# Sequence Changes in a Helical Minibinder Against an Ankyrin Domain Protein

## Starting design and its predicted interface

The target was an ankyrin domain protein from an unclassified *Moritella*; ankyrin repeats are widely known as protein-binding modules. The binder was a 64-residue minibinder. All structures and binding effects described here were computed, not measured in an experiment.

Target sequence: MNIEHLISYSDNNGNGSTDANLFNDASKFYLEHFRTTENDIQQLQQNSGIEFILNGSNDYKYQTAEIFLENGLDINGVNHFSNRNINALHSAVLLKNKDNVLFLLKHGIDINAKTKNGFTALDWARKIYDKTPTKELNAIIQILEIESNT

Starting binder sequence: PDFFNVDFSKLKTPEEVRKAADSYMEKAYELSKSIGSSSEEDKKQFRKVLFIILLLLIKLKEFQ

In the starting model, two binder helices lay against a largely helical target surface. On helix 1, binder Asp22 formed a salt bridge with target Arg35 and hydrogen bonds with target Tyr30 and the backbone of target Met1. Binder Glu26 hydrogen-bonded to target His5 and Tyr9, while binder Met25, Ala28 and Tyr29 lined target Phe23. On helix 2, binder Arg47 formed a salt bridge with target Asp19. Binder Phe46, Leu50, Leu54, Leu57 and Leu60 supplied a mostly greasy strip reaching from target Asp19 and Leu22 to Phe34. Binder Lys61 and Gln64 completed the contact at target Phe34.

## Trial 1: K43M

Replacement K43M, on helix 2 of the binder, was predicted to be strongly deleterious, and the parent sequence stayed as it was. Binder Lys43 had only grazed target Asp19, whereas Met43 rested firmly against it. Binder Leu54, however, lost its contact with target Leu22. A likely reason is that a positive charge suits the neighborhood of an acidic aspartate better than a neutral, greasy side chain does, even one that touches more.

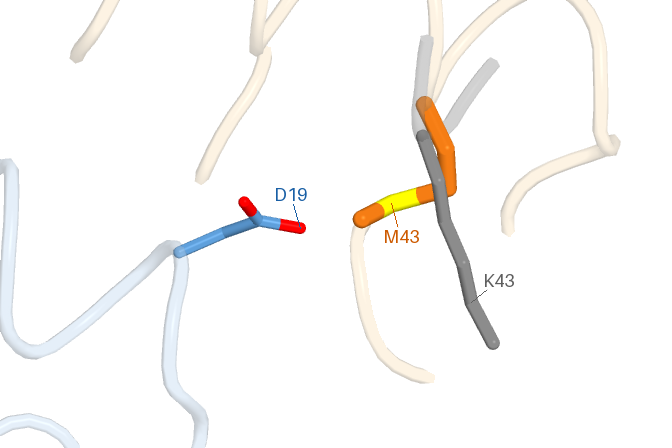
Close-up of K43M with target Asp19; the old side chain is gray, the new one orange and the target residue blue. These views use one predicted model apiece and draw its polar contacts as dashes; the text follows the consensus of the predictions, so the two can differ.

## Trial 2: P1M

Replacement P1M, in the loop at the start of the binder, outperformed the parent sequence in silico and was carried forward. Neither Pro1 nor Met1 of the binder made a steady contact with the target. The one gain was elsewhere: binder Glu26 now also rested against target Tyr9. How a change at the chain end would bring this about is not evident from the contacts, so the gain is best treated as an unexplained, indirect effect.

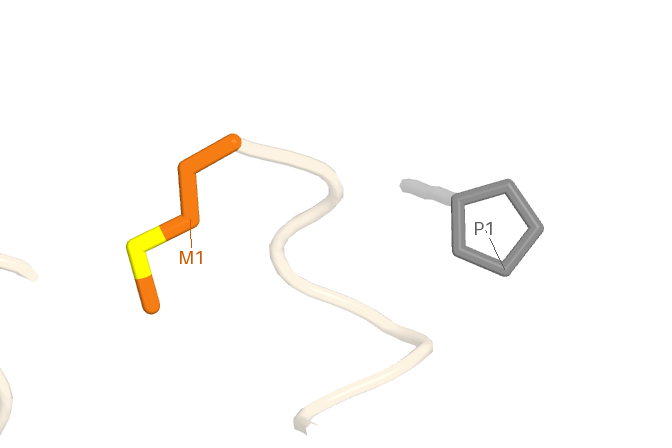
Close-up of P1M, with the old binder laid onto the new pose; no target residue is close enough to be drawn.

## Trial 3: I53M

Replacement I53M, on helix 2, was far inferior to the parent sequence by the computed score and was not kept. Both Ile53 and Met53 of the binder made only marginal contact with target Ala26. The differences lay on helix 1, where binder Met25 gained a contact with target Tyr9. Against that, the backbone hydrogen bond from binder Arg18 to target Tyr30, the contact of binder Ala21 with Tyr30, and the hydrogen bond from binder Glu26 to target His5 all disappeared. The swapped side chain's own contact does not explain the drop; the losses around it may contribute.

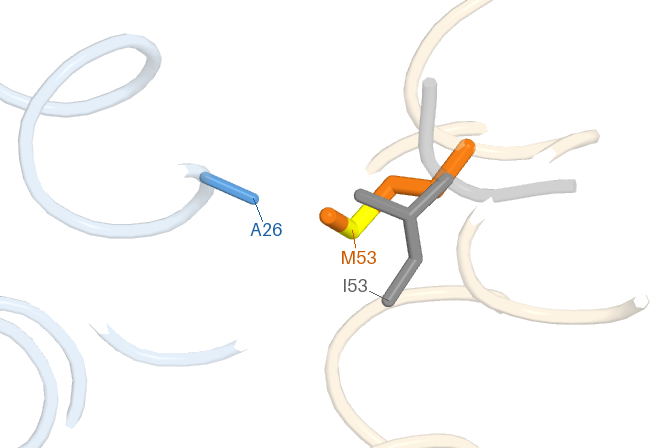
Close-up of I53M with target Ala26.

## Trial 4: L50N

With replacement L50N, on helix 2, the modelled interface deteriorated, and the parent sequence was retained. Binder Leu50 had nestled among target Asp19, Leu22 and Phe23. Asn50 kept the contacts with Leu22 and Phe23 and added a hydrogen bond to the backbone of Asp19. On helix 1, binder Arg18 and Ala21 lost their contacts with target Tyr30, and binder Glu26 no longer rested against target Tyr9. The new hydrogen bond probably did not repay the cost of placing a polar amide beside greasy Leu22 and Phe23.

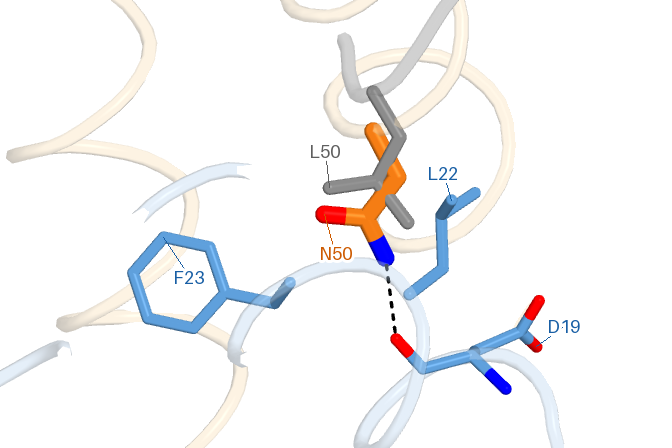
Close-up of L50N with target Asp19, Leu22 and Phe23.

## Trial 5: L50H

Replacement L50H, at the same helix 2 position, underperformed the parent sequence in silico by a wide margin and was dropped. The parent's Leu50 touched target Asp19, Leu22 and Phe23. For the His50 variant, the model gave no trustworthy placement, so its contacts cannot be compared. Like asparagine, histidine is more polar than leucine, which may suit this greasy part of the target poorly.

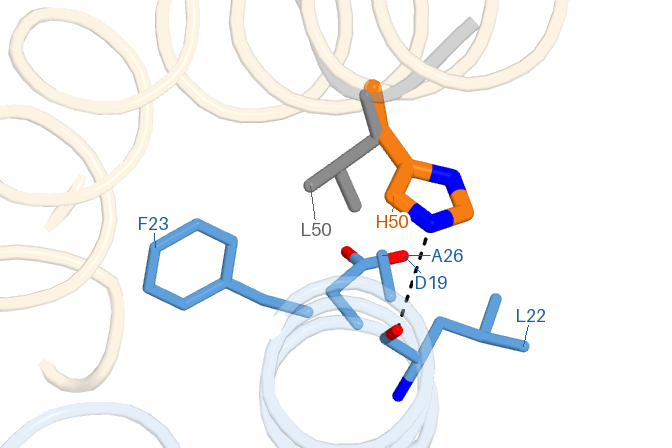
Close-up of L50H with target Asp19, Leu22, Phe23 and Ala26.

## Trial 6: E26S

Replacement E26S, on helix 1, was predicted to be strongly deleterious, leaving the parent sequence in place. Binder Glu26 had leaned on target Met1 and Tyr9 and hydrogen-bonded to target His5 and Tyr9. Ser26 kept no more than a glancing touch on Met1. Elsewhere, binder Leu57 gained target Phe34, while binder Arg18 lost its backbone hydrogen bond to target Tyr30 and binder Leu60 lost its contact with that same tyrosine. Serine is probably too small to replace what the longer glutamate reached.

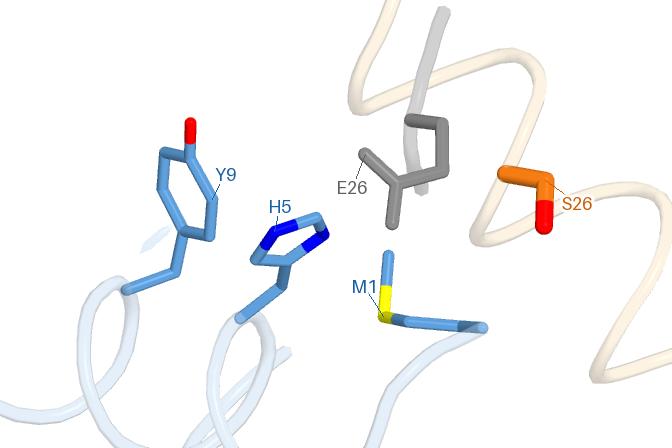
Close-up of E26S with target Met1, His5 and Tyr9.

## Trial 7: Q64I

Replacement Q64I, at the last residue of the binder, was inferior by the computed score, and the parent sequence was kept. Gln64 and Ile64 of the binder both rested on target Phe34, so the local contact survived the change. Two others did not: binder Lys61 came away from Phe34, and binder Glu26 from target Tyr9. Extra greasiness at this end thus brought no visible new contact, and the modelled contacts give no firm cause for the decline.

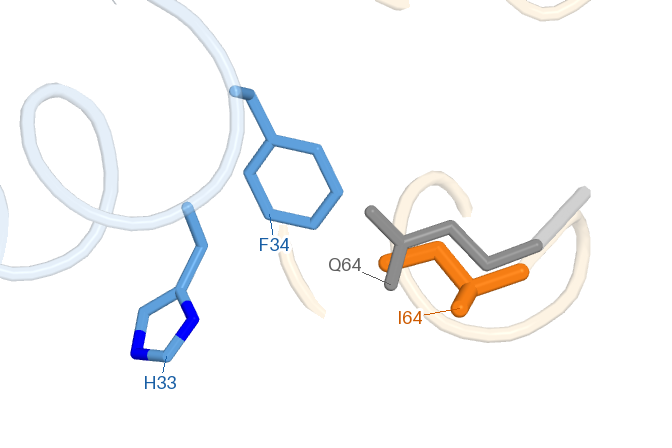
Close-up of Q64I with target His33 and Phe34.

## Trial 8: Y29F

Replacement Y29F, on helix 1, was predicted to be deleterious, so the parent sequence did not change. This replacement removes only a hydroxyl group. Both Tyr29 and Phe29 of the binder sat against target Tyr9 and Phe23. Nearby, binder Arg18 lost its backbone hydrogen bond to target Tyr30, and binder Glu26 its contact with target Tyr9. The hydroxyl may therefore matter in a way that the modelled contacts of residue 29 do not show.

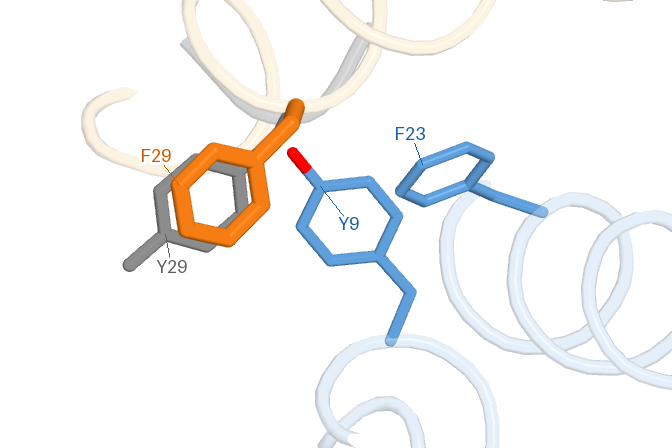
Close-up of Y29F with target Tyr9 and Phe23.

## Trial 9: L60Y

Replacement L60Y, toward the end of helix 2, came out far inferior to the parent sequence in silico and was set aside. Binder Leu60 had filled space against target Tyr30 and Phe34. With Tyr60 the model offered no dependable pose, so any lost contacts cannot be listed. One plausible reason is size: tyrosine is bulkier than leucine and may not fit the space that leucine occupied.

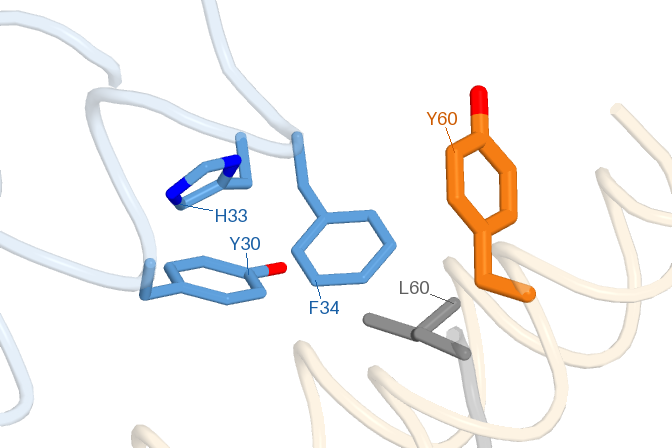
Close-up of L60Y with target Tyr30, His33 and Phe34.

## Trial 10: Y29M

Replacement Y29M, back on helix 1, markedly worsened the modelled interface, and the parent sequence stood. Binder Met29 kept Tyr29's contacts with target Tyr9 and Phe23 and added target Met1. Even so, binder Glu26 lost its hydrogen bonds to target His5 and Tyr9, and binder Arg18 lost its backbone hydrogen bond to target Tyr30. Methionine lacks both the aromatic ring and the hydroxyl of tyrosine, and this may explain why it fared worse than phenylalanine, which lacks only the latter.

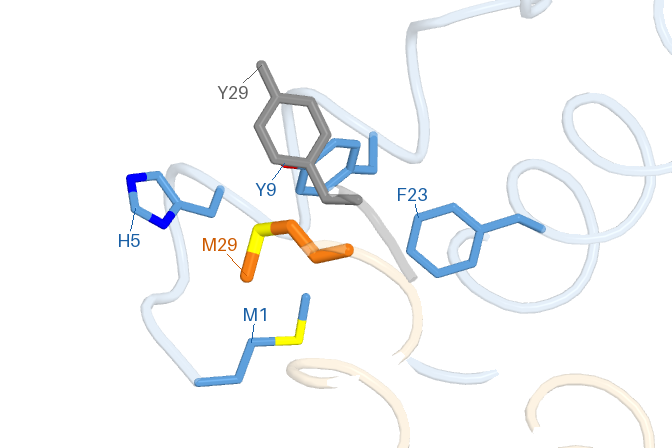
Close-up of Y29M with target Met1, His5, Tyr9 and Phe23.

## Trial 11: L57T

Replacement L57T, in the middle of the helix 2 strip, was predicted to be highly deleterious and was not adopted. In the parent sequence, binder Leu57 lay against target Phe29 and Tyr30. The Thr57 variant had no pose that could be relied on. Threonine is smaller and more polar than leucine, so it probably covers these two aromatic residues less well.

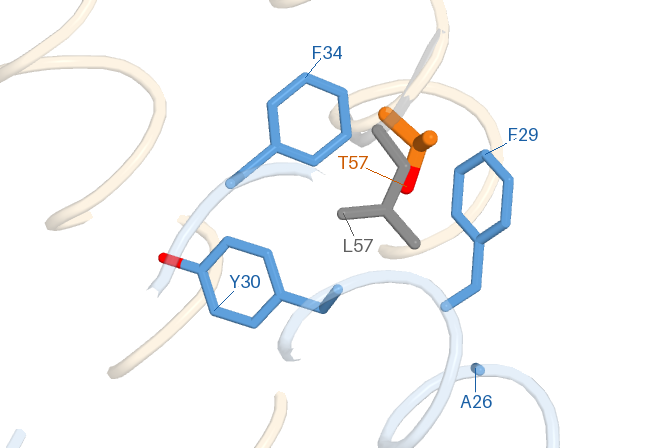
Close-up of L57T, with the variant laid onto the earlier design's pose, and target Ala26, Phe29, Tyr30 and Phe34.

## Trial 12: L50R

Replacement L50R, the third at this helix 2 position, was far worse than the parent sequence by the computed score and was rejected. Leu50 of the binder touched target Asp19, Leu22 and Phe23; the Arg50 variant could not be placed with confidence. Arginine could in principle pair with acidic Asp19, but its charge probably sits badly beside greasy Leu22 and Phe23. Asparagine, histidine and arginine all scored below leucine here.

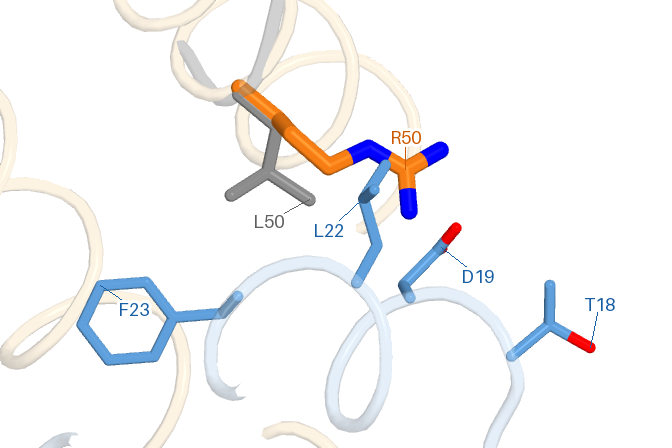
Close-up of L50R, with the variant laid onto the earlier design's pose, and target Thr18, Asp19, Leu22 and Phe23.

## Trial 13: M25F

Replacement M25F, on helix 1, improved the modelled interface and became part of the parent sequence. Binder Met25 had touched target Met1, Phe23, Ser27 and Tyr30. Phe25 held all four and added target Tyr9 and Ala26, although binder Glu26 gave up its own contact with Tyr9. The larger aromatic side chain probably fills this mostly greasy, partly aromatic pocket more completely.

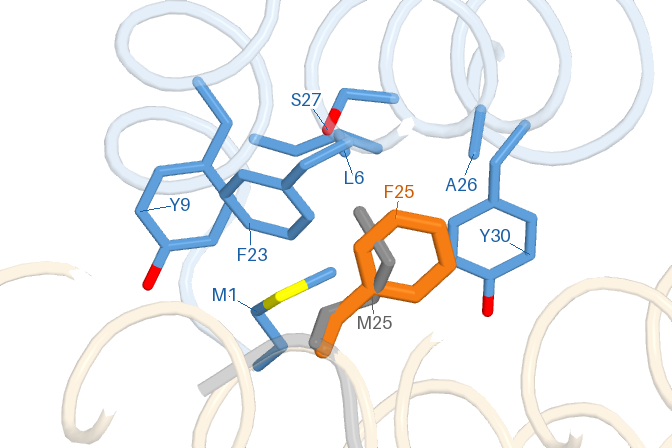
Close-up of M25F with target Met1, Leu6, Tyr9, Phe23, Ala26, Ser27 and Tyr30.

## Trial 14: E26I

Replacement E26I, on helix 1, was predicted to be neutral, and the parent sequence was left unchanged. Binder Glu26 had rested on target Met1 and hydrogen-bonded to target His5 and Tyr9. Ile26 kept the Met1 contact but neither hydrogen bond. Isoleucine's greasy bulk against Met1 may offset the lost polar contacts, something the much smaller serine could not do.

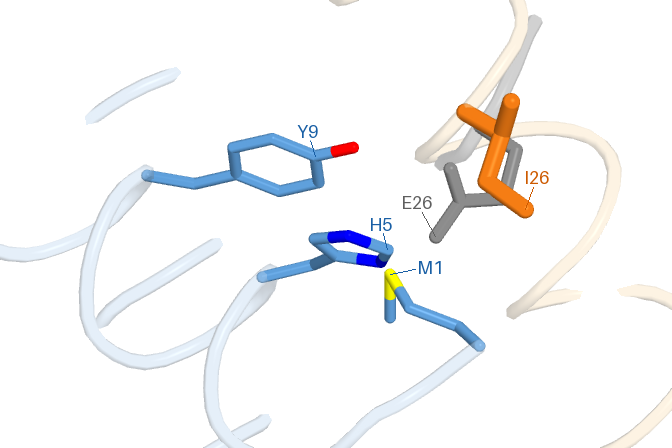
Close-up of E26I with target Met1, His5 and Tyr9.

## Trial 15: A28I

Replacement A28I, on helix 1, underperformed in silico, and the parent sequence was retained. Ala28 and Ile28 of the binder both contacted target Phe23. Around them the contacts were reshuffled: binder Phe25 exchanged target Ala26 for Leu6, binder Glu26 exchanged its hydrogen bond to Tyr9 for one to the backbone of Asn2, binder Tyr29 gained His5, and binder Lys61 lost Phe34. The added bulk possibly disturbed neighbors that alanine had left undisturbed.

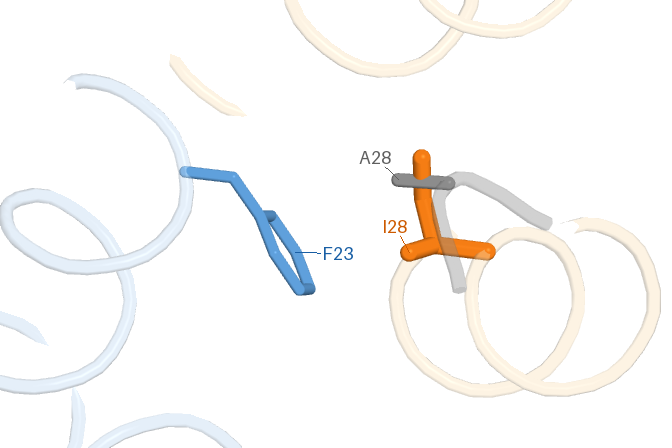
Close-up of A28I with target Phe23.

## Trial 16: I35A

Replacement I35A, near the end of helix 1, was predicted to be beneficial and was carried forward. Neither Ile35 nor Ala35 of the binder made a steady contact with the target. Elsewhere, binder Glu26 regained its contact with target Tyr9, and binder Phe46 added target Ala20. These gains accompany the better score, but the contacts do not reveal how a smaller side chain at a distant position produced them.

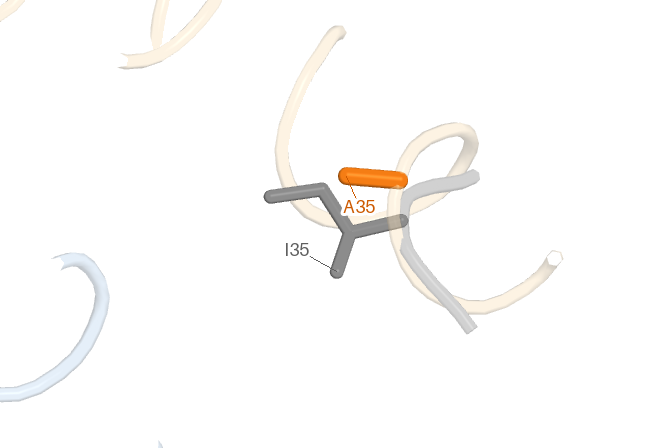
Close-up of I35A; no target residue is close enough to be drawn.

## Trial 17: R47K

Replacement R47K, on helix 2, made almost no difference to the predicted binding, and the parent sequence was kept. Binder Arg47 had both lain against target Asp19 and formed a salt bridge with it. Lys47 preserved the salt bridge without the broader contact. The retained positive charge opposite an acidic residue is the likeliest reason for the near-equal result.

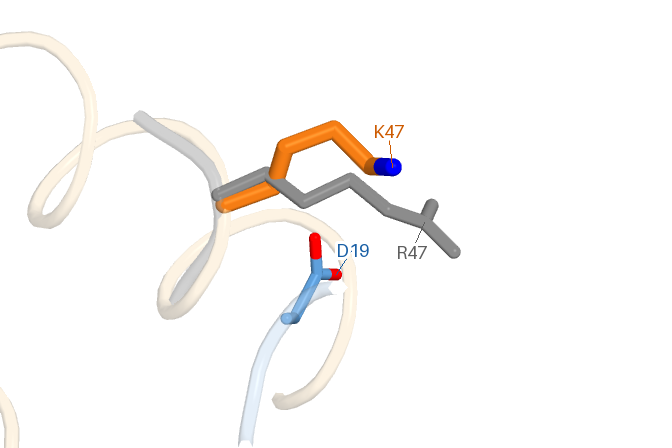
Close-up of R47K with target Asp19.

## Trial 18: A28F

Replacement A28F, on helix 1, was inferior to the parent sequence by the computed score and was not kept. Binder Phe28 held Ala28's contact with target Phe23 and added Asp19, while binder Ile53 also reached Phe23. In exchange, binder Glu26 lost target Tyr9, binder Tyr29 lost Phe23, and binder Phe46 lost Ala20. As with isoleucine, the larger side chain probably crowded its neighbors.

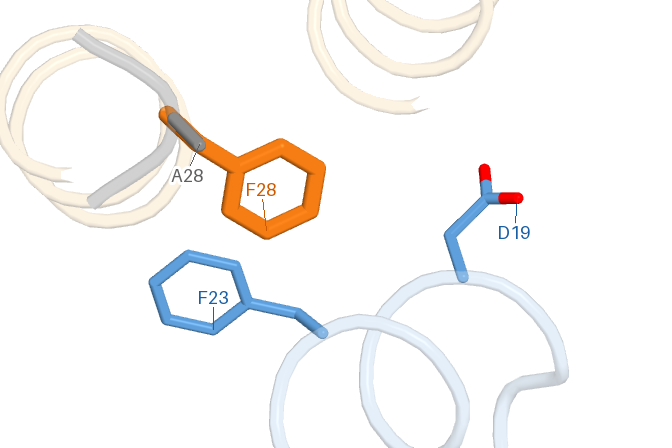
Close-up of A28F with target Asp19 and Phe23.

## Final design

The overall best was the parent sequence after trial 16, which carries P1M, M25F and I35A. It was predicted to be far better than the starting design, and its interface was modelled with confidence.

Final binder sequence: MDFFNVDFSKLKTPEEVRKAADSYFEKAYELSKSAGSSSEEDKKQFRKVLFIILLLLIKLKEFQ

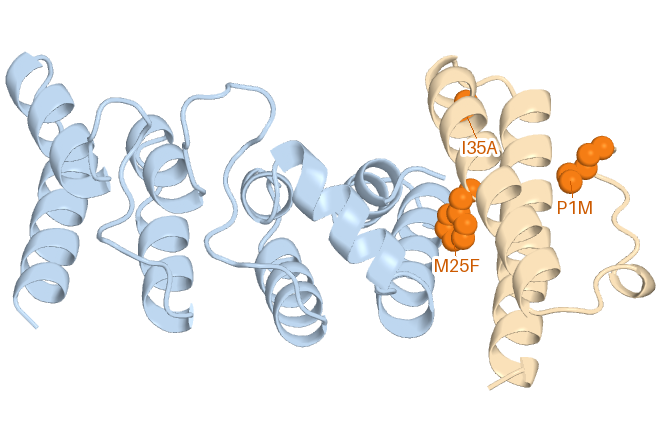
The whole final complex, with the target pale blue, the binder pale orange, and the side chains that differ from the start as orange spheres.

## What this target wants from a binder

The predictions favor a greasy strip on helix 2 facing target Leu22, Phe23, Ala26, Phe29, Tyr30 and Phe34. Leucine scored best of the residues tried at binder positions 50, 57 and 60. Polar or charged replacements at 50, threonine at 57 and tyrosine at 60 are best avoided.

On helix 1, position 25 favors a large aromatic side chain, with phenylalanine ahead of methionine. Position 28 favors small alanine over isoleucine or phenylalanine. Position 29 favors tyrosine, although its modelled contacts do not fully show why. Position 26 appears to need reach or bulk: glutamate and isoleucine scored alike, while serine fell far behind.

Near target Asp19, a positive charge is favored. Arginine and lysine were nearly equal at position 47, and lysine was much preferred to methionine at 43. Binder Asp22, with its salt bridge to target Arg35, persisted into the final model but was never varied, so its importance is untested.

Positions with little or no direct contact also mattered in the predictions. Methionine at 1 and alanine at 35 were favorable, while methionine at 53 was not, for reasons the contacts leave open. Across the trials, an added contact alone was a poor guide: several replacements gained one at their own position and still scored worse, often as neighboring contacts were lost.